User: The target is a "Domain of unknown function DB domain-containing protein" from Rhabditida.

Target sequence: MKACCARQTTADKECKKKFCGFNAINQNNILHFLNMCSPRNDTVRLMWDCASSKRDHVQCCKKKNVLPACMPYCQASHRTPIDYLNHLICLQNFNTIRDCFKDYLNGNPNIYGDQ

Starting minibinder: PSPKARAFALAAAIGPPALRLVRIFIEMHERSRALRAAGLGDGGDDEVVDDNDFEEDLLRIAEKLYERHLAQQ

Backbone model:
């Protein structure tokens, strides 16, 4: 994940430093992440691209009982919803979605081909 | 009043769905805190948010929800 964030040159440097990594962001600090990074350029979208590898994770999310209304965040090969204020209920599933992304990236190169 | 009390006041002015979200976030924070205290954190605790920082974050989310609510009136 960190190698992908390093290539996202337009994403906010402080946000990448604090939050780029599957061990750095969780259900405890997700509100802080959103408050700090959502107003800074396209940072949240770019970091989500790195985390999700822009792939479809719906199968993993369904197996782990992610809310059906939150599947657009698992289907990252499509544009994810930008209006997070309408999807705040999905933060209950954040750690689950993150773990699906982490499991995929552990076995695959990132969106830039880094290992 | 505390940032948590202010967040509840803003959510109450919006309505019951916003109050439910505020309660959900408080429960998530308390659960995460309890898991860390029991040694059951998943190693995703590099950026731990303490109670004071959490309450400020909650208030800021409540403020954004309230601003959007007013814009939709």
């Amino acid at each position: 994940m960190k190698a992908c964030c390093a290539r996202q040159t337009t994403a906010d440097k402080e946000c990448k430093k604090k939050f780029c990594g599957f061990n750095a962001i969780n259900q405890n600090n997700i509100l802080h992440f959103l408050n700090m990074c959502s107003p800074r350029n396209d940072t949240v979208r770019l970091m989500w691209d790195c985390a999700s590898s822009k792939r479809d994770h719906v199968q993993c999310c369904k197996k782990k009982n992610v809310l059906p209304a939150c599947m657009p965040y698992c289907q990252a090969s499509h544009r994810t919803p930008i209006d997070y204020l309408n999807h705040l209920i999905c933060l209950q599933n954040f750690n689950t979605i993150r773990d699906c992304f982490k499991d995929y990236l552990n076995g695959n190169p990132n969106i830039y081909g880094d290992q | 009043p505390s940032p948590k009390a202010r967040a509840f006041a803003l959510a109450a002015a919006i309505g019951p769905p916003a109050l439910r979200l505020v309660r959900i976030f408080i429960e998530m924070h308390e659960r995460s805190r309890a898991l860390r205290a029991a040694g059951l954190g998943d190693g995703g605790d590099d950026e731990v948010v303490d109670d004071n920082d959490f309450e400020e974050d909650l208030l800021r989310i409540a403020e954004k929800l309230y601003e959007r609510h007013l814009a939709q009136q």

All structures and binding changes here are computed predictions, not measurements.

With p.Glu47Asp + p.Glu63Gln in the binder, is predicted binding tightened or loosened?

Model: Loosened, by the look of the prediction. In the binder's loop, Glu47 has a backbone hydrogen bond with target Asn29, whereas the shorter Asp only rests against it. Nearby, binder Val49 loses its hold on target Asn28. Binder position 63, in helix 3, has no steady contact either way, so the loop substitution is the likelier cause. The starting design remains the template.

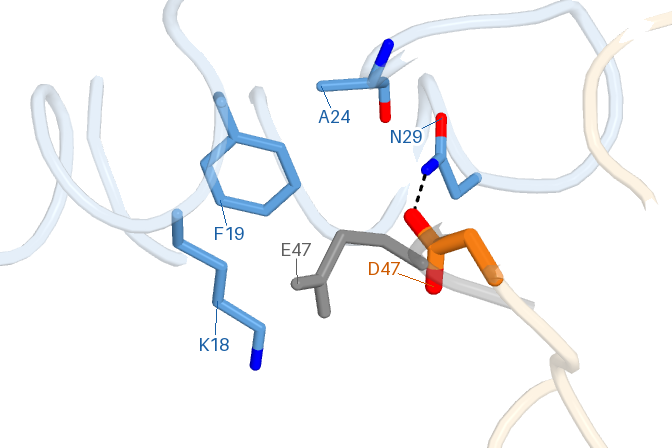
Binder p.Glu47Asp, with the old side chain gray, the new one orange, and target Lys18, Phe19, Ala24 and Asn29 blue. Here and below, any dashes link polar atoms that lie close in one sampled model; a bond that most other predictions lack is treated as absent in the text.

User: True or false: p.His29Tyr + p.Asn52Phe would cost the binder some predicted binding.

Model: False; it gains predicted binding. Binder loop residue Asn52 has no steady partner, but Phe lies against target Asn28, Asn29 and His32. In helix 2, binder Tyr29 packs against target Asn28, where His makes a hydrogen bond. Broad aromatic rings may suit this polar patch by covering it, though neither substitution is tested alone. Both enter the template.

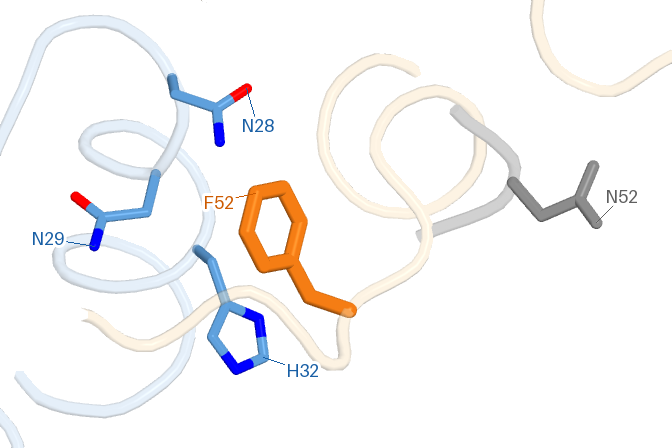
Binder p.Asn52Phe beside target Asn28, Asn29 and His32, with the old binder overlaid on the new pose.

User: Does the p.Asp42Ser + p.Phe54Trp variant outperform the template at modelled binding?

Model: No, it is predicted to underperform. Ser42 in the binder's loop lacks Asp's salt bridge to target Arg98, and Trp54 in helix 3 loses Phe's contact with target Leu31. Binder Phe25 also leaves that leucine, and binder Met28 leaves target Leu91 and Gln92. The larger ring may unsettle how the helices sit. The template stays.

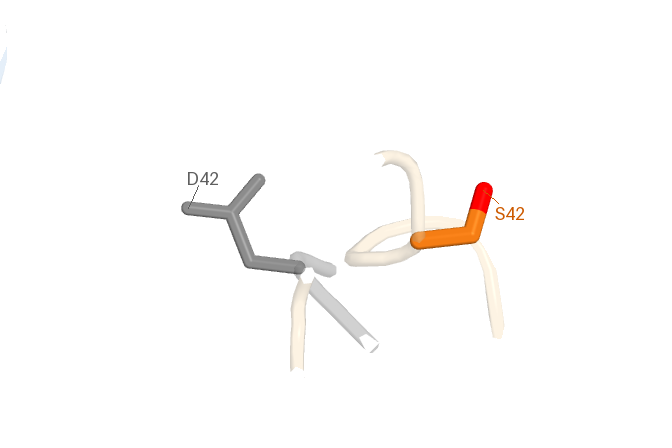
Binder p.Asp42Ser, with the old binder overlaid on the new pose and no target residue near enough to draw.

User: With p.Gly44Asp + p.Arg60Pro, is binding expected to tighten or loosen?

Model: It is expected to loosen sharply. Binder loop position 44 only grazes target Asn23 either way, and Pro60 meets target Asn35 as Arg does. However, binder Ser32, Val49 and Asp57 lose hydrogen bonds to target Asn28, Asn29 and Asn35, respectively. Proline lacks the backbone hydrogen that a helix relies on, so it may distort helix 3. Neither substitution is kept.

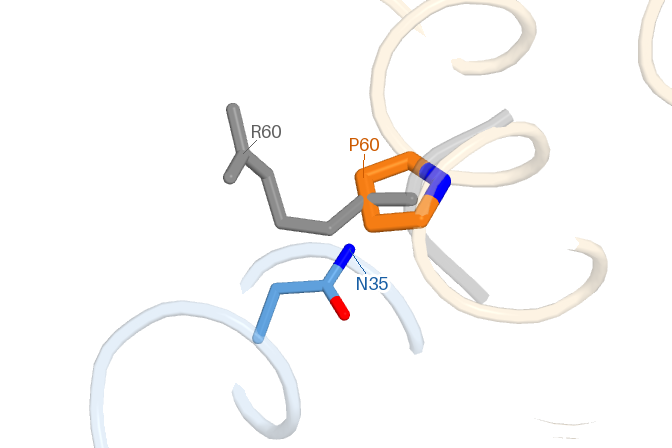
Binder p.Arg60Pro beside target Asn35.

User: True or false: p.Tyr29Leu + p.Val48Thr would weaken modelled binding.

Model: True, much of the modelled binding is lost. Binder Leu29 still touches target Asn28, and loop position 48 stays marginal as Val or Thr. Binder Ser32, however, stops packing against target Gln27 and Asn28, and its hydrogen bond shifts off the Asn28 backbone. Perhaps a ring at position 29 helps seat this part of helix 2. The template is unchanged.

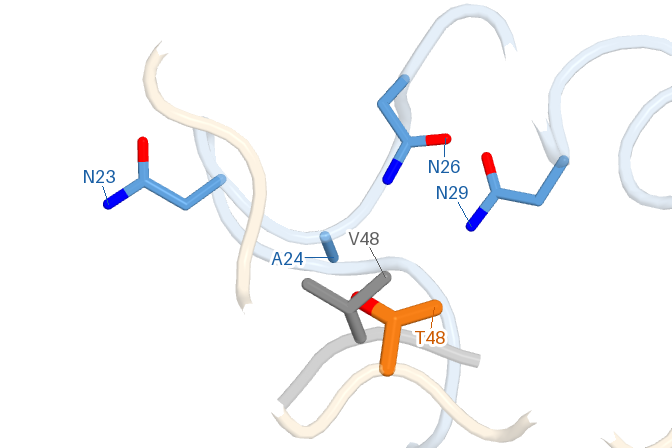
Binder p.Val48Thr with target Asn23, Ala24, Asn26 and Asn29.

User: Is p.Glu47Met + p.Leu65Val predicted to outperform the template?

Model: No, they perform alike in the prediction. Binder loop position 47 only brushes target Lys18 and Ala24 with either side chain. In helix 3, the smaller Val65 gives up most of Leu's packing against target Leu85 and Leu88, while binder Ile61 gains contact with Leu88, possibly compensating. The pair is not carried forward.

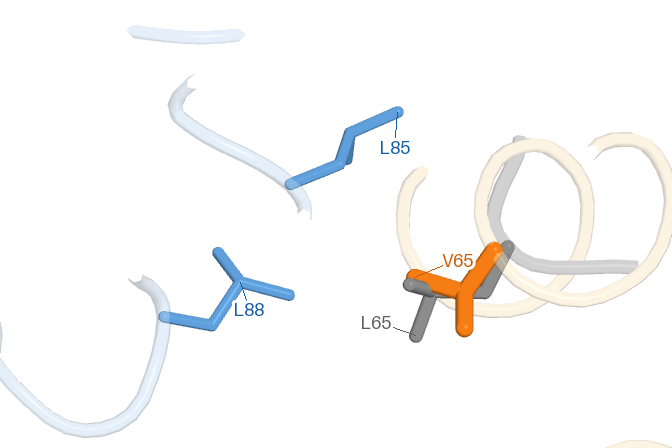
Binder p.Leu65Val with target Leu85 and Leu88.

User: With p.Arg33Ser + p.Arg68Ser, is computed binding tightened or loosened?

Model: Seemingly neither, as computed. In binder helix 2, Ser33 hydrogen-bonds to target Asn28, which Arg hardly reaches. In helix 3, Ser68 loses Arg's hydrogen bonds to target Leu85 and Asn86 and only skims the leucine. The changes may cancel, or both positions may matter little. The template stays.

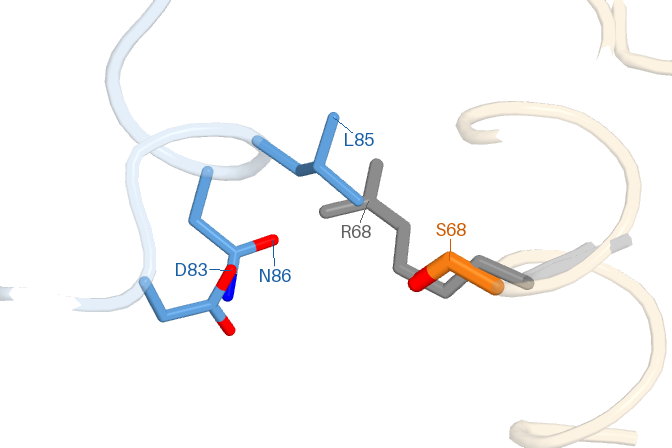
Binder p.Arg68Ser with target Asp83, Leu85 and Asn86.

User: True or false: p.Asp42Gly + p.Phe52Tyr would cost some predicted binding.

Model: True, predicted binding is lost. In the binder's loop, Gly42 forfeits the salt bridge to target Arg98. Tyr52 keeps Phe's partners and adds a hydrogen bond to the backbone of target Asn28, but binder Ser32 loses its own bond to that backbone, and binder Val49 leaves target Lys18. The added hydroxyl may compete with Ser32. Neither substitution is kept.

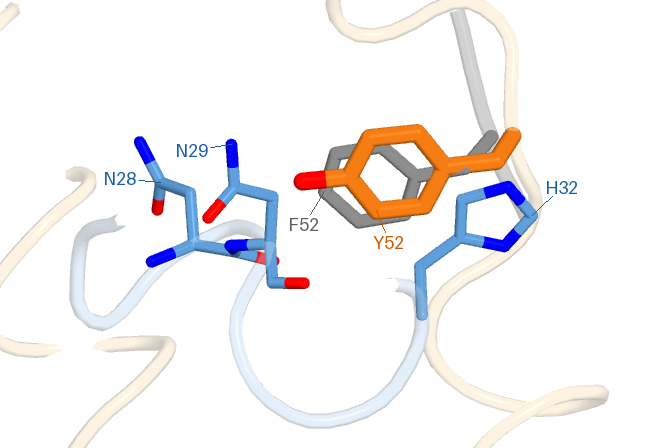
Binder p.Phe52Tyr with target Asn28, Asn29 and His32.

User: Does p.Pro1Gln + p.Lys64Met outperform the template at predicted binding?

Model: Yes, it is predicted to outperform. In binder helix 3, Met64 drops Lys's hydrogen bond to target Tyr84 but stays against target Leu85. Binder Asp46 also gains packing with target Asn23. Binder position 1 has no steady contact either way. An uncharged, greasy side chain plausibly suits the leucine better, although this trial cannot separate the substitutions. Both join the template.

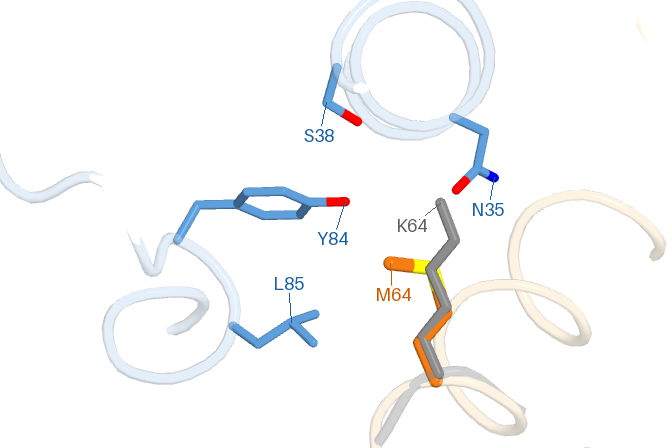
Binder p.Lys64Met with target Asn35, Ser38, Tyr84 and Leu85.

User: With p.Met28Trp + p.Phe52His, is modelled binding tightened or loosened?

Model: Greatly loosened, going by the model. In binder helix 2, Trp28 retains Met's contacts with target Gln27, Leu91 and Gln92 and adds Ile30. But binder His52 loses Phe's whole patch, and in the same loop Val49 leaves target Lys18 and Phe19. The smaller, more polar ring may anchor the loop poorly, or the bulky Trp may displace it. The template stands.

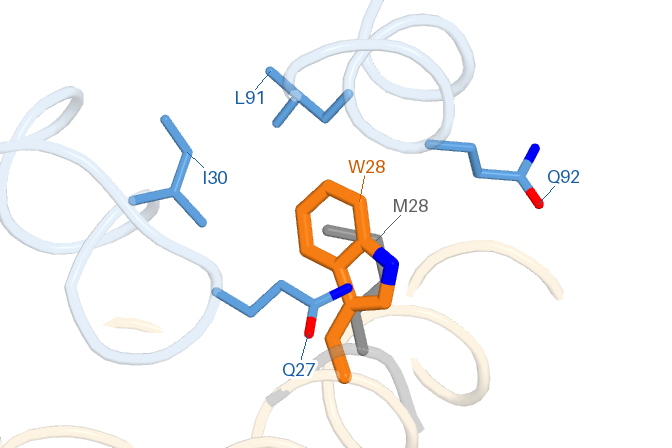
Binder p.Met28Trp with target Gln27, Ile30, Leu91 and Gln92.

User: True or false: p.Leu21Lys + p.Arg68Ala would reduce computed binding.

Model: True, and the computed loss is large. Binder Leu21, in helix 2, nestles against target Leu88 and Ile89, whereas Lys makes only glancing contact. Binder Ala68 loses Arg's contacts with target Leu85 and Asn86. Since the earlier trial with Ser68 tolerates losing Arg, a charge facing the hydrophobic patch is the likelier problem. Both substitutions are dropped.

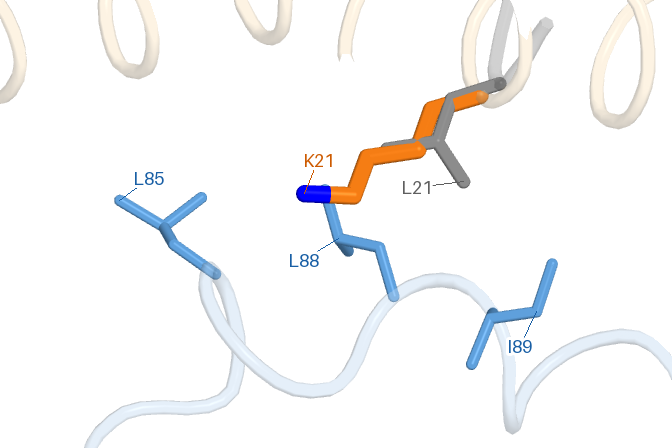
Binder p.Leu21Lys with target Leu85, Leu88 and Ile89.

User: Is the p.Met28Lys + p.Asp46Ser variant expected to outperform the template?

Model: No, it is expected to underperform badly. Binder Lys28 loses Met's packing with target Leu91 and only brushes Gln27 and Gln92. Binder Asp46 forms a salt bridge with target Lys2, hydrogen-bonds to the backbone of target Phe22 and Asn23, and fits against the surrounding target loop; Ser keeps none of this. Either loss could explain the result, and the template stays.

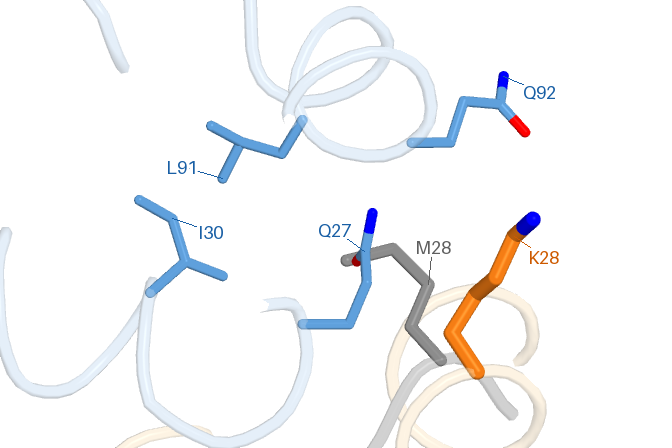
Binder p.Met28Lys with target Gln27, Ile30, Leu91 and Gln92.

User: With p.Tyr29Ile + p.Phe52Tyr, does predicted binding tighten or loosen?

Model: It loosens a great deal in the prediction. Binder Ile29 scarcely reaches target Asn28, where Tyr29 sits closely. Binder Tyr52 adds hydrogen bonds to the backbone of target Asn28 and Asn29, yet binder Val49 lets go of target Lys18, Phe19 and Asn29. The new bonds apparently fail to repay the lost contacts. Neither substitution is kept.

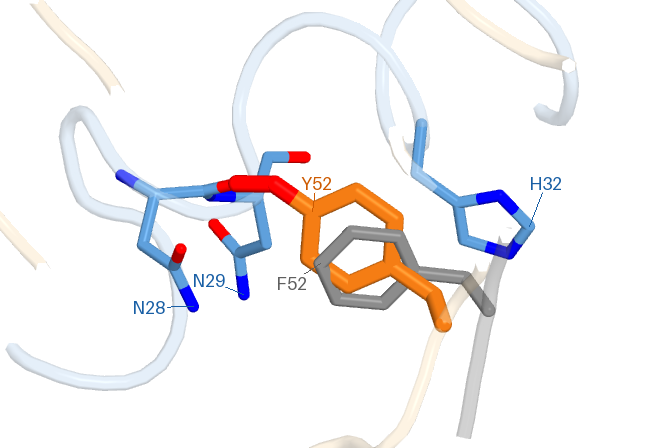
Binder p.Phe52Tyr beside target Asn28, Asn29 and His32.

User: True or false: p.Val49Ala + p.Phe54Trp would cost the binder modelled binding.

Model: True, modelled binding falls steeply. The small Ala49 loses the binder loop's grip on target Lys18, Phe19 and Asn29, and binder Trp54 again misses target Leu31. As in the other Trp54 trial, binder Met28 leaves target Leu91 and Gln92, hinting that the larger ring disturbs helix packing. The template is unchanged.

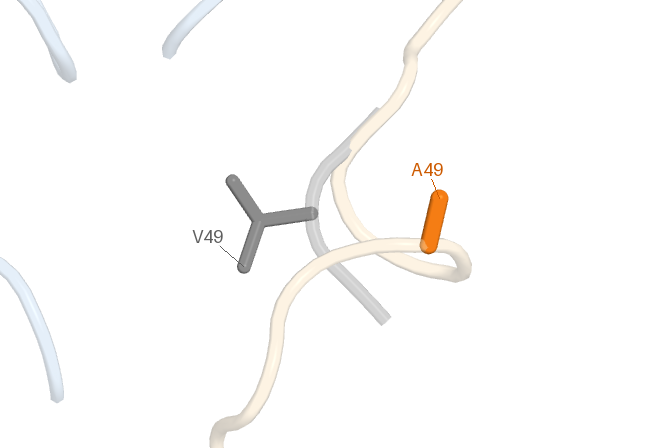
Binder p.Val49Ala, with the old binder overlaid on the new pose and no target residue close enough to show.

User: Does p.Ser32Leu + p.Asp46Met outperform the template at computed binding?

Model: No, its computed binding is far weaker. In binder helix 2, Leu32 still meets target Gln27 and Asn28 but has no hydroxyl to bond with the Asn28 backbone. Binder Met46 loses all of Asp's contacts, including the salt bridge to target Lys2. Both sites seem to suit small polar groups, though their shares of the loss are unknown. The template stays.

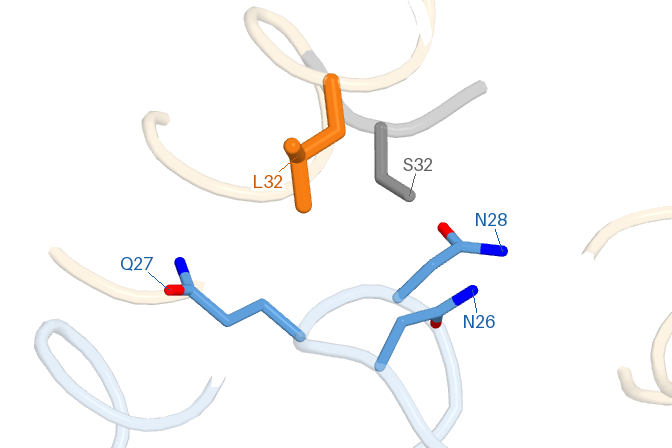
Binder p.Ser32Leu with target Asn26, Gln27 and Asn28.

User: With p.Gly43Asp + p.Asp50Glu, is predicted binding tightened or loosened?

Model: Tightened, by the look of the prediction. Before and after, binder loop position 43 only grazes target Asn23, and position 50 has no steady partner. Elsewhere, binder Arg36 gains contact with target Asn28, and binder Asp42 trades its salt bridge to target Arg98 for a backbone hydrogen bond with Asn23. The loop may resettle, but the substituted residues' own contacts do not explain the gain. Both enter the template.

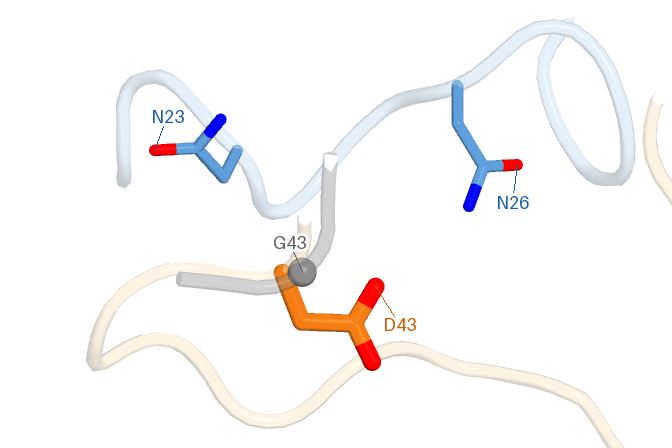
Binder p.Gly43Asp with target Asn23 and Asn26.

User: True or false: on this template, p.Gly44Asp + p.Arg60Pro would cost predicted binding.

Model: True, the predicted loss is again large. In the template, binder Gly44 skims target Asn23 and binder Arg60 rests against target Asn35. The variant cannot be placed reliably on the target, so its contacts are unknown. Disruption of helix 3 by proline remains plausible but unproven. The pair is rejected.

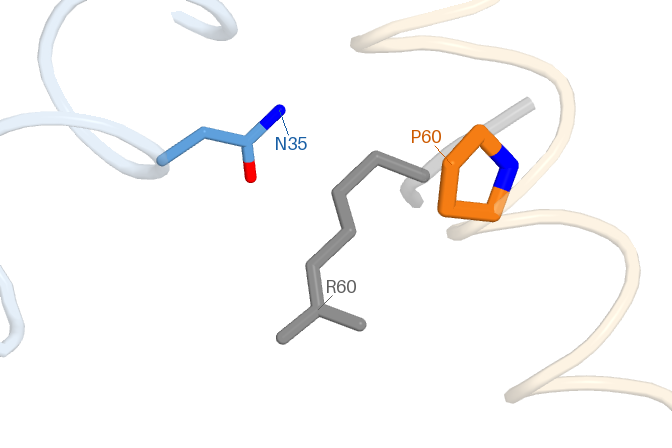
Binder p.Arg60Pro with target Asn35.

User: Which design is best overall?

Model: The one carrying p.Pro1Gln + p.His29Tyr + p.Gly43Asp + p.Asp50Glu + p.Asn52Phe + p.Lys64Met. It is predicted to bind far better than the start, with a confidently modelled interface.

Final sequence: QSPKARAFALAAAIGPPALRLVRIFIEMYERSRALRAAGLGDDGDDEVVEDFDFEEDLLRIAEMLYERHLAQQ

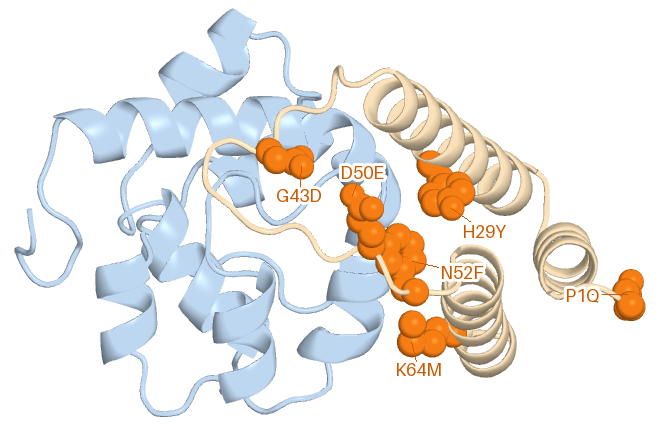
The whole final complex, with the target pale blue, the binder pale orange and side chains that differ from the start as orange spheres.

User: What does this target want from a binder?

Model: The predictions favor hydrophobic side chains at binder positions 21, 25, 28, 54, 61, 64 and 65, covering target Leu31, Leu85, Leu88, Ile89 and Leu91. Around target Asn28, they favor the rings of binder Tyr29 and Phe52 and the small, hydrogen-bonding Ser32. In the binder's loop, they favor acidic Asp46 by target Lys2 and Asn23, and Val49 against target Lys18 and Phe19. Binder Asp57 hydrogen-bonds to target His32 and Asn35, though it, like binder Phe25 and Ile61, is never varied.

Because the substitutions come in pairs, individual preferences are inferences. With that caution, the predictions favor a binder that avoids lysine at 21 or 28, aliphatic residues at 29, Leu at 32, Tyr or His at 52, Trp at 54 and proline at 60, and that keeps Asp46 and Val49 in place.